The target is a DUF192 domain-containing protein from a Geminicoccaceae bacterium, and the sequence shown may be just one domain of it. The binder is a 63-residue minibinder.

Target sequence: MLILALGLAGGPPAPAPLARESFSTSELWIGTSSTRHRFVVEMADTPARRSQGLMFRESMPIDRGMLFDFGRIQDVAMWMRNTLIPLDMLFINADGTIHHIIVAAEPQTDTTRSSNGKVAAVLELNGHVSELLGISVGDTVYHAMFGNELVHPPGAAAGN

Starting binder: QRYVEIEIEAERESLLKALDELKKRMEELRDSSGINLRIKKAKLERNDNGKYTLKIKIRVYRP

Here is the predicted structure of the unmutated complex.
Amino acid sequence: MLILALGLAGGPPAPAPLARESFSTSELWIGTSSTRHRFVVEMADTPARRSQGLMFRESMPIDRGMLFDFGRIQDVAMWMRNTLIPLDMLFINADGTIHHIIVAAEPQTDTTRSSNGKVAAVLELNGHVSELLGISVGDTVYHAMFGNELVHPPGAAAGN
Amino acid sequence: QRYVEIEIEAERESLLKALDELKKRMEELRDSSGINLRIKKAKLERNDNGKYTLKIKIRVYRP
């Protein structure tokens, strides 16, 4: 993702990339062989949102993440520029299956991390969450973008 | 420090194993990465599909 560095008129701090995008959220589930795990993810579904990503976030809850929708199947490369927390990167096929996982990518590194093949999406979770929850390559991400969304009864607090 | 809630959906008979595996992975993360997580509360709910959701409130401690 490209980093936009914008100058602010009249501002005394040196310009930093503005974290200006707002993100819609959606629910997704990740299923392992015996369990399913719920996340609420922000959607990076435009070029500007994908470029901003999780830059400058100082923390993220372990049940949150960001789903990068690239709009087509392609090889992708991700980086950790201006990213302050370690992230798991889950590279996801068009059918929602996990193609490749990079665990705990090092913060503030410009090294690109490849999808290792063509993918439809990347899901970024807090670093080590895939290990914590036993999420592995071949497991399935359930989300509307993959056409496989789960139907769950809403919990009383979450549904209403 | 914030508490976060995670959800594990499983069959009733599998819930204790799933919780034990979560605790094991929490210990492995402490040993490998210094990340300290503690379970503060667990709440069990029955789903319409005959499975159960275990809602777990976790505290994250930083080194």

The site takes in a target strand carrying Arg36, His37 and Arg38, a loop carrying Pro61, Ile62 and Asp63, and a patch running from His128 through a helix at Leu132 to Gly134. The binder's first strand lies against the strand and loop, while its helix faces the patch.

All structures and outcomes here are computational predictions, and none comes from an assay. Each step applies mutations to the parent sequence, meaning the best design so far. Mutated positions always belong to the binder, and the residues they contact belong to the target.

Step 1. Arg25, on the binder's helix, rests against Leu132, Leu133 and Gly134, while Lys51, on its third strand, sits near the like-charged Arg36. How does R25D/K51L compare with the parent sequence?

Result: It probably underperforms by a wide margin, and no reliable bound structure emerges. Aspartate may be too short and polar to cover the leucines as arginine's long stem does, though Leu51 could also be responsible. The parent stays.

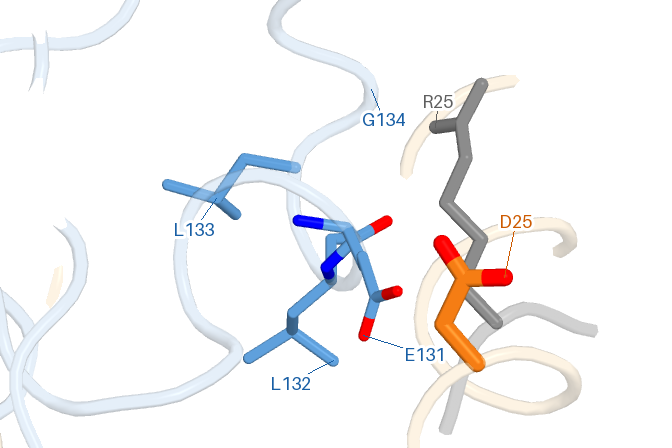
R25D is shown near Glu131, Leu132, Leu133 and Gly134, with the old side chain gray, the new one orange and target residues blue. Here and below, any dashes link polar atoms that lie close in one sampled model; only those that persist from model to model count as bonds in the text.

Step 2. Arg2, on the first strand, only grazes Pro61, and Ser14, on the helix, has no lasting partner. Is R2V/S14N a help, a hindrance or neither?

Result: A predicted help, and both mutations carry forward. Asn14 meets Ser34, Val2 makes no consistent contact, and the binder's Glu7 slips off Arg38. Asparagine's longer reach may contribute, but the two effects cannot be separated.

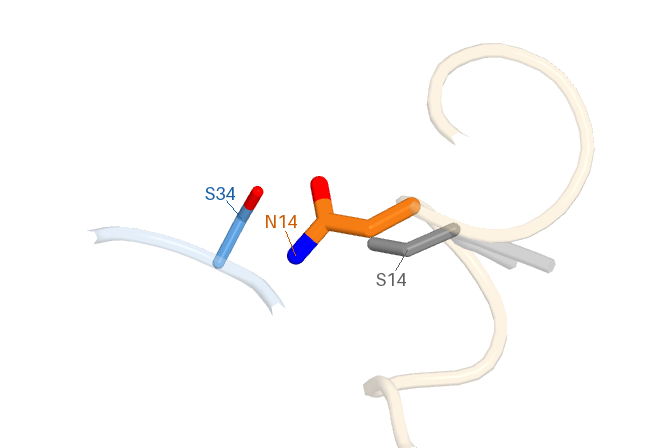
S14N is shown with the target's Ser34.

Step 3. Val4, on the first strand, touches Ile62, and Asp48, in a loop, now has no stable contact. If we make V4A/D48P, do we lose affinity?

Result: No, we are predicted to gain it, and this becomes the parent sequence. Ala4 touches both Pro61 and Ile62, and Glu7 returns to Arg38. A smaller side chain may let the strand settle closer. Pro48 stays clear of the target but could stiffen its own loop.

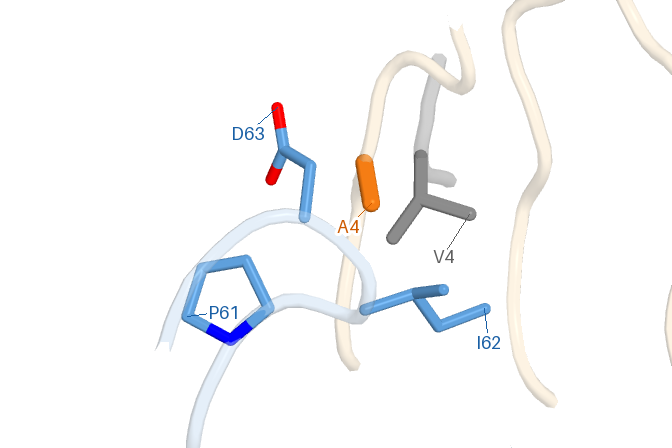
V4A is shown with the target's Pro61, Ile62 and Asp63.

Step 4. Ile6, on the first strand, lies against Ile62, while Ser33, at the end of the helix, just brushes His128. Is I6L/S33H expected to increase affinity?

Result: Yes, a large increase is expected, and both mutations are kept. Leu6 retains Ile62, and His33 settles against His128. The binder's Glu5 gains a backbone hydrogen bond to Asp63, and Glu7 pairs its backbone with that of Arg38. The histidine ring offers more surface than serine, and leucine may seat the strand better, so either could contribute.

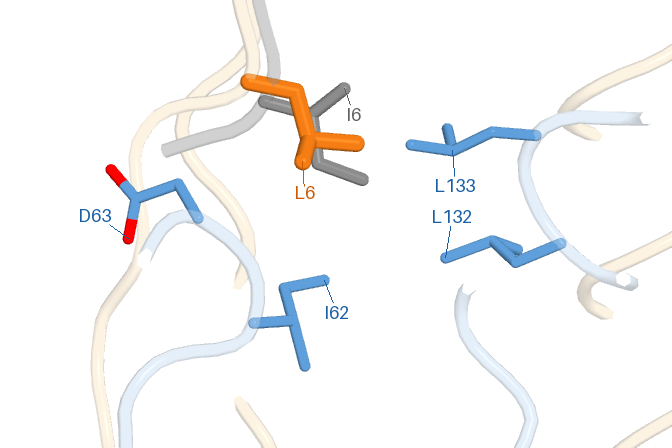
I6L is shown with the target's Ile62, Asp63, Leu132 and Leu133.

Step 5. On the first strand, Ile8 contacts Thr35 and His37. Glu9 lies against Trp29 and Arg36, holding the latter through a backbone hydrogen bond and a salt bridge. How does I8N/E9L measure up to the parent sequence?

Result: It probably does far worse, with no dependable docking, and is dropped. Leucine cannot form the salt bridge and asparagine replaces a hydrophobic contact, so the strand may lose support at both positions.

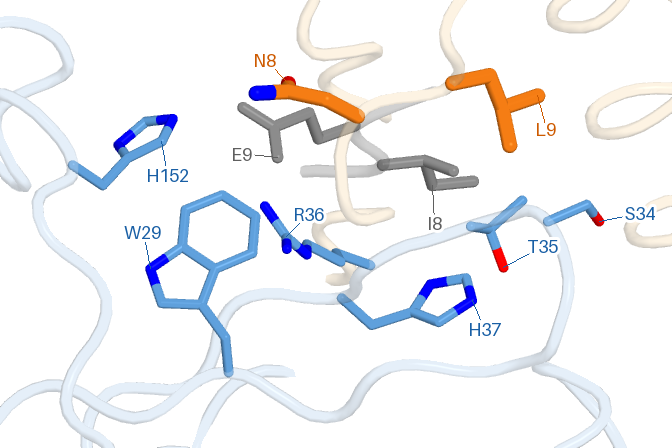
I8N and E9L are laid onto the earlier design's pose near Trp29, Thr35, Arg36 and His37.

Step 6. Glu9 pairs with Arg36, and Lys51 holds a positive charge near that same arginine. What is the verdict on E9W/K51L?

Result: A major predicted hindrance, with no convincing complex, so the parent stays. Any relief from removing the like charge is apparently outweighed. Bulky, neutral tryptophan cannot replace the salt bridge, although Leu51 may carry a cost of its own.

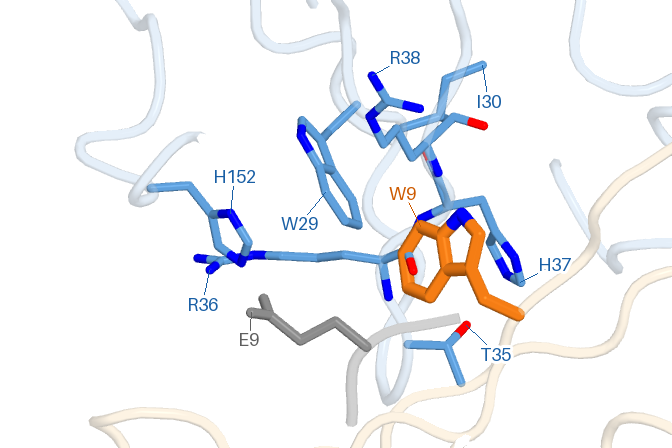
E9W is laid onto the earlier design's pose near Trp29, Arg36 and Arg38.

Step 7. Glu5, on the first strand, makes a backbone hydrogen bond to Asp63, and Asn47, on the second, has no regular partner. Does E5K/N47K cost affinity?

Result: Yes, predicted affinity falls steeply, and the binder finds no trustworthy placement. The contacts do not explain this, since lysine keeps the backbone and might seem to suit a nearby aspartate. Neither mutation is kept.

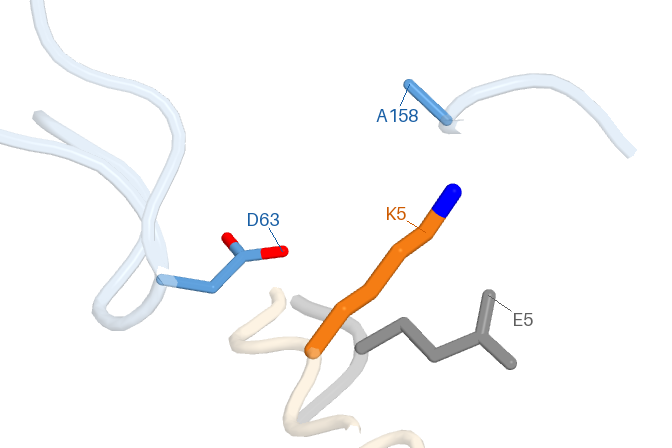
E5K is laid onto the earlier design's pose near Asp63 and Ala158.

Step 8. Ala4 sits against Pro61 and Ile62, and Lys51 remains close to Arg36. Should we expect higher affinity from A4H/K51Y?

Result: No, a decrease is expected, and the parent stays. His4 keeps its neighbours and hydrogen-bonds to the Ile62 backbone, while Tyr51 leans on Arg36. The helix also adds contacts with Ser34, Leu133 and Gly134. However, Glu5 loses its bond to Asp63 and Glu7 its salt bridge with Arg38, suggesting that the larger rings disturb the first strand.

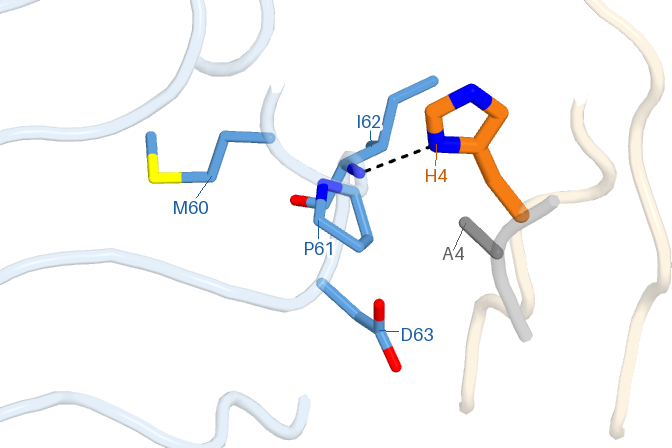
A4H is shown with the target's Met60, Pro61, Ile62 and Asp63.

Step 9. Glu5 bonds to Asp63 through its backbone, and Asn36, on the second strand, makes no persistent contact. How does E5I/N36E fare against the parent sequence?

Result: It probably outperforms the parent and takes its place. Ile5 preserves the backbone bond, Glu36 stays off the target, and the binder's Val60 now reaches Ile62. Isoleucine favors strands and removes a negative charge near Asp63, which may help, though Glu36 could act indirectly.

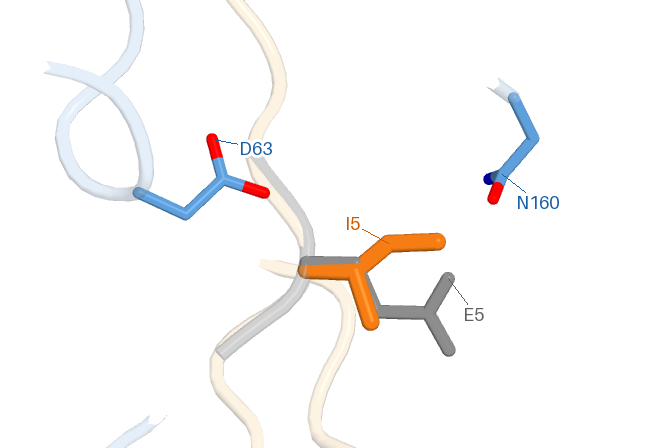
E5I is shown with the target's Asp63 and Asn160.

Step 10. Glu7, on the first strand, lies along Arg38 with both a backbone hydrogen bond and a salt bridge, and Asn14 touches Ser34. Does E7M/N14L help, hinder or do neither?

Result: It is predicted to hinder badly, leaving no credible bound arrangement, and is discarded. Methionine has length but no charge to offer Arg38, making the salt bridge a plausible loss, though this pair alone cannot show it.

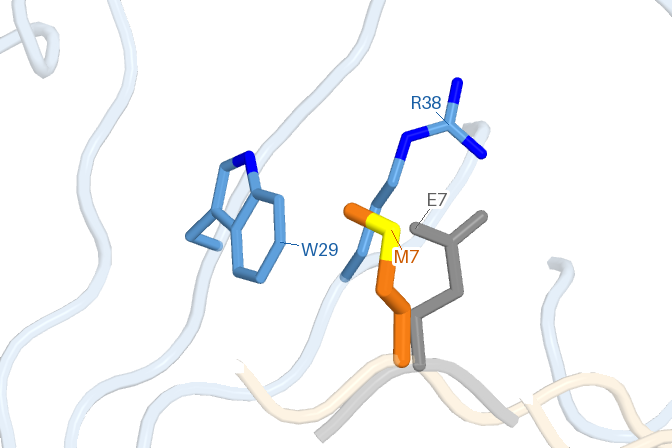
E7M is laid onto the earlier design's pose near Trp29 and Arg38.

Step 11. In the current parent, Val2 rests on Pro61, and Ile35, in the loop after the helix, rests on His128. If we make V2E/I35L, is affinity lost?

Result: Yes, the modelled loss is large, with no well-defined complex, so the parent stays. Glutamate may suit the nonpolar proline ring poorly, or leucine's different branching may unsettle the loop.

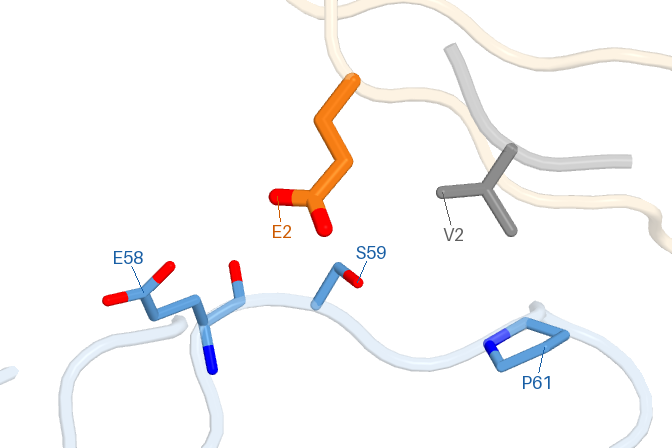
V2E is laid onto the earlier design's pose near Glu58, Ser59 and Pro61.

Step 12. Ile8 contacts Thr35 and His37, while Arg25 covers Leu132 and Gly134. Is I8L/R25I expected to raise affinity?

Result: No, a large decrease is expected, and the binding position becomes uncertain. Both new residues are hydrophobic, so that property alone seems insufficient. Isoleucine's shape may matter at position 8, or arginine's reach at position 25. The pair is dropped.

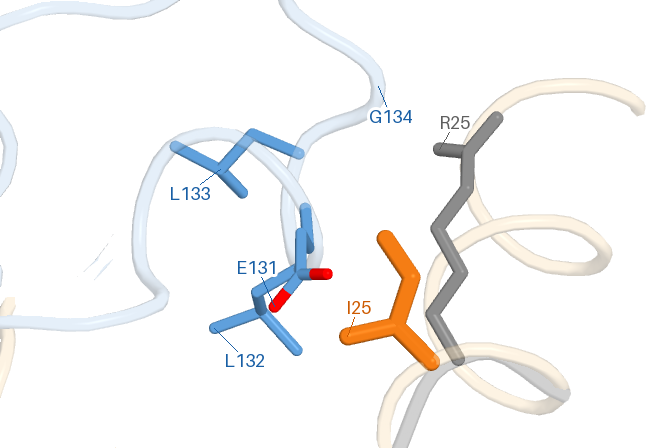
R25I is laid onto the earlier design's pose near Glu131, Leu132, Leu133 and Gly134.

Step 13. Glu9 engages Trp29 and Arg36, and Arg62, in the binder's tail, hydrogen-bonds to Asn126. How does E9T/R62H compare with the parent sequence?

Result: It probably falls far short, yielding no reliable complex, and the parent stays. Threonine suits a strand but lacks the charge for Arg36, and histidine may be too short to reach Asn126.

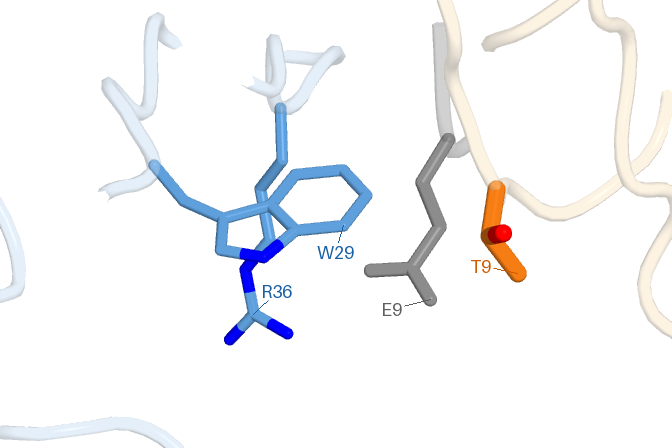
E9T is laid onto the earlier design's pose near Trp29 and Arg36.

Step 14. Ala4 now nestles against Ile62 and Asp63, and Leu22, on the helix, meets Leu132. What is the verdict on A4I/L22Y?

Result: A severe predicted hindrance, so neither is kept. Ile4 adds Pro61, and Tyr22 trades Leu132 for Leu133 and a hydrogen bond to His37. Other contacts appear with Trp29, Thr35 and the Leu132 backbone, but the binder's Val2, Ile5 and Val60 all lose their hold on the target loop. The added bulk seems to shift the binder into a poorer fit.

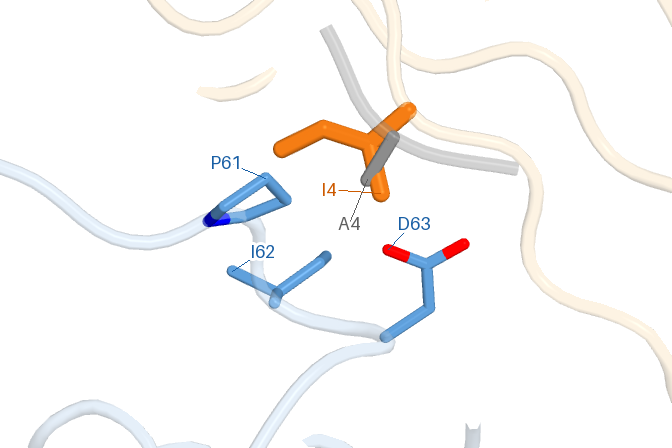
A4I is shown with the target's Pro61, Ile62 and Asp63.

Step 15. Glu9 again starts out against Trp29 and Arg36, and Arg62 is bonded to Asn126. Do we lose affinity with E9T/R62T?

Result: Yes, computed affinity drops sharply, and the parent stays. Thr9 keeps the backbone bond to Arg36 but loses the side-chain contacts, Thr62 has no lasting partner, and Glu7's salt bridge with Arg38 disappears. Backbone pairing alone appears insufficient, though the change at position 62 may share the blame.

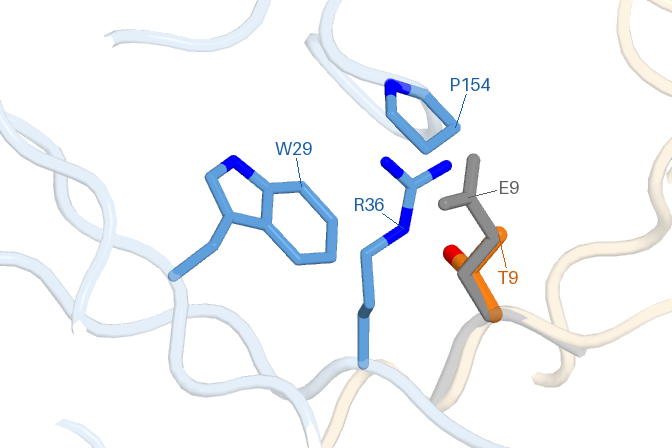
E9T is shown with the target's Trp29, Arg36 and Pro154.

Step 16. On the helix, Asn14 touches Ser34, and Leu29 spans His128 and Leu132. Is N14L/L29I expected to increase affinity?

Result: No, little change is expected, and the parent is retained. Leu14 still touches Ser34, Ile29 keeps Leu132 while trading His128 for Glu131, and the binder's Ile35 leaves His128. Both positions seem to accept these similarly sized replacements. That tolerance of Leu14 points to E7M as the likelier problem in step 10.

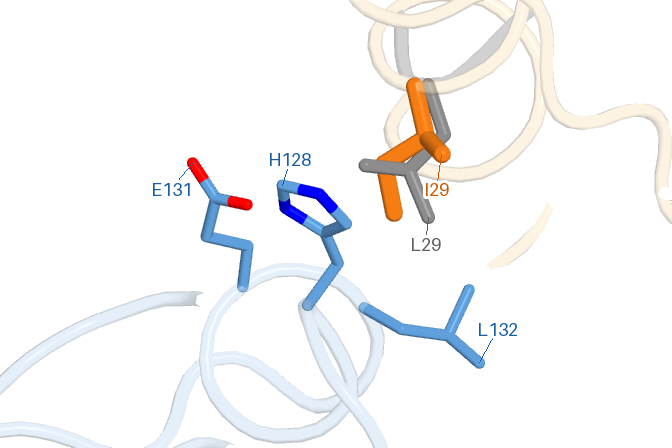
L29I is shown with the target's His128, Glu131 and Leu132.

Step 17. Ala4 lies against Ile62 and Asp63, and Leu29 against His128 and Leu132. How does A4L/L29E stand against the parent sequence?

Result: It probably does much worse, with no dependable bound structure, and is dropped. Leucine may crowd the target loop, while glutamate puts a charge against hydrophobic Leu132.

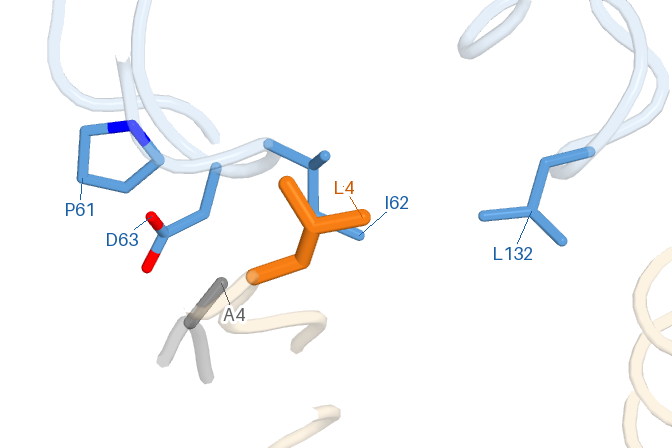
A4L is laid onto the earlier design's pose near Pro61, Ile62, Asp63 and Leu132.

The best design overall comes from step 9 and carries R2V/V4A/E5I/I6L/S14N/S33H/N36E/D48P. It is predicted to bind far better than the starting binder, and its interface is modelled with confidence.

Final binder: QVYAILEIEAERENLLKALDELKKRMEELRDSHGIELRIKKAKLERNPNGKYTLKIKIRVYRP

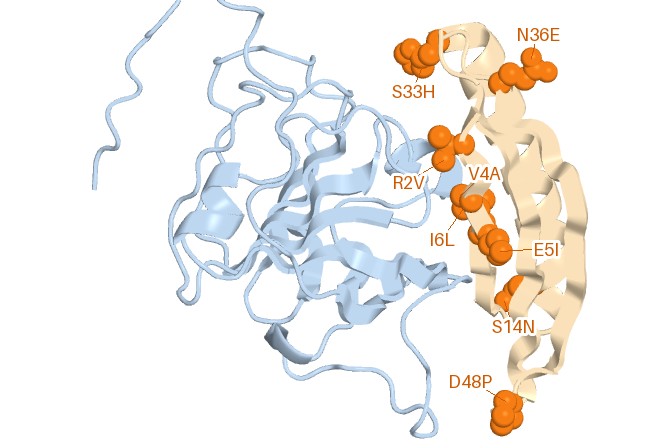
The final complex shows the target in pale blue, the binder in pale orange and the side chains that differ from the start as orange spheres.

Because every mutation was tested in a pair, the lessons for single positions are inferences. The predictions favor a first binder strand that bonds through its backbone to the target's Asp63, Arg38 and Arg36. Glutamates at binder positions 7 and 9 answer the two arginines, with Ile8 between them against Thr35 and His37. At the target's Pro61 to Asp63 loop, they favor a small residue at position 4 among the nonpolar Val2, Ile5, Leu6 and Val60.

Around the target's Leu132, the predictions favor the binder's hydrophobic Leu22, Leu29 and Leu37, together with the long Arg25. The binder's His33 and Ile35 cover His128, and its Arg62 reaches Asn126. Position 14 appears to accept asparagine or leucine, and position 29 leucine or isoleucine.

The predictions argue against removing either glutamate's charge, enlarging positions 4 or 22, shortening positions 25 or 62, or placing an acid against Leu132 or Pro61. Even the conservative I8L and I35L appear only in variants predicted to do far worse, and no variant that removes Lys51's like charge is predicted to improve. Extra contacts seem to count for little when they loosen the first strand's hold on the target.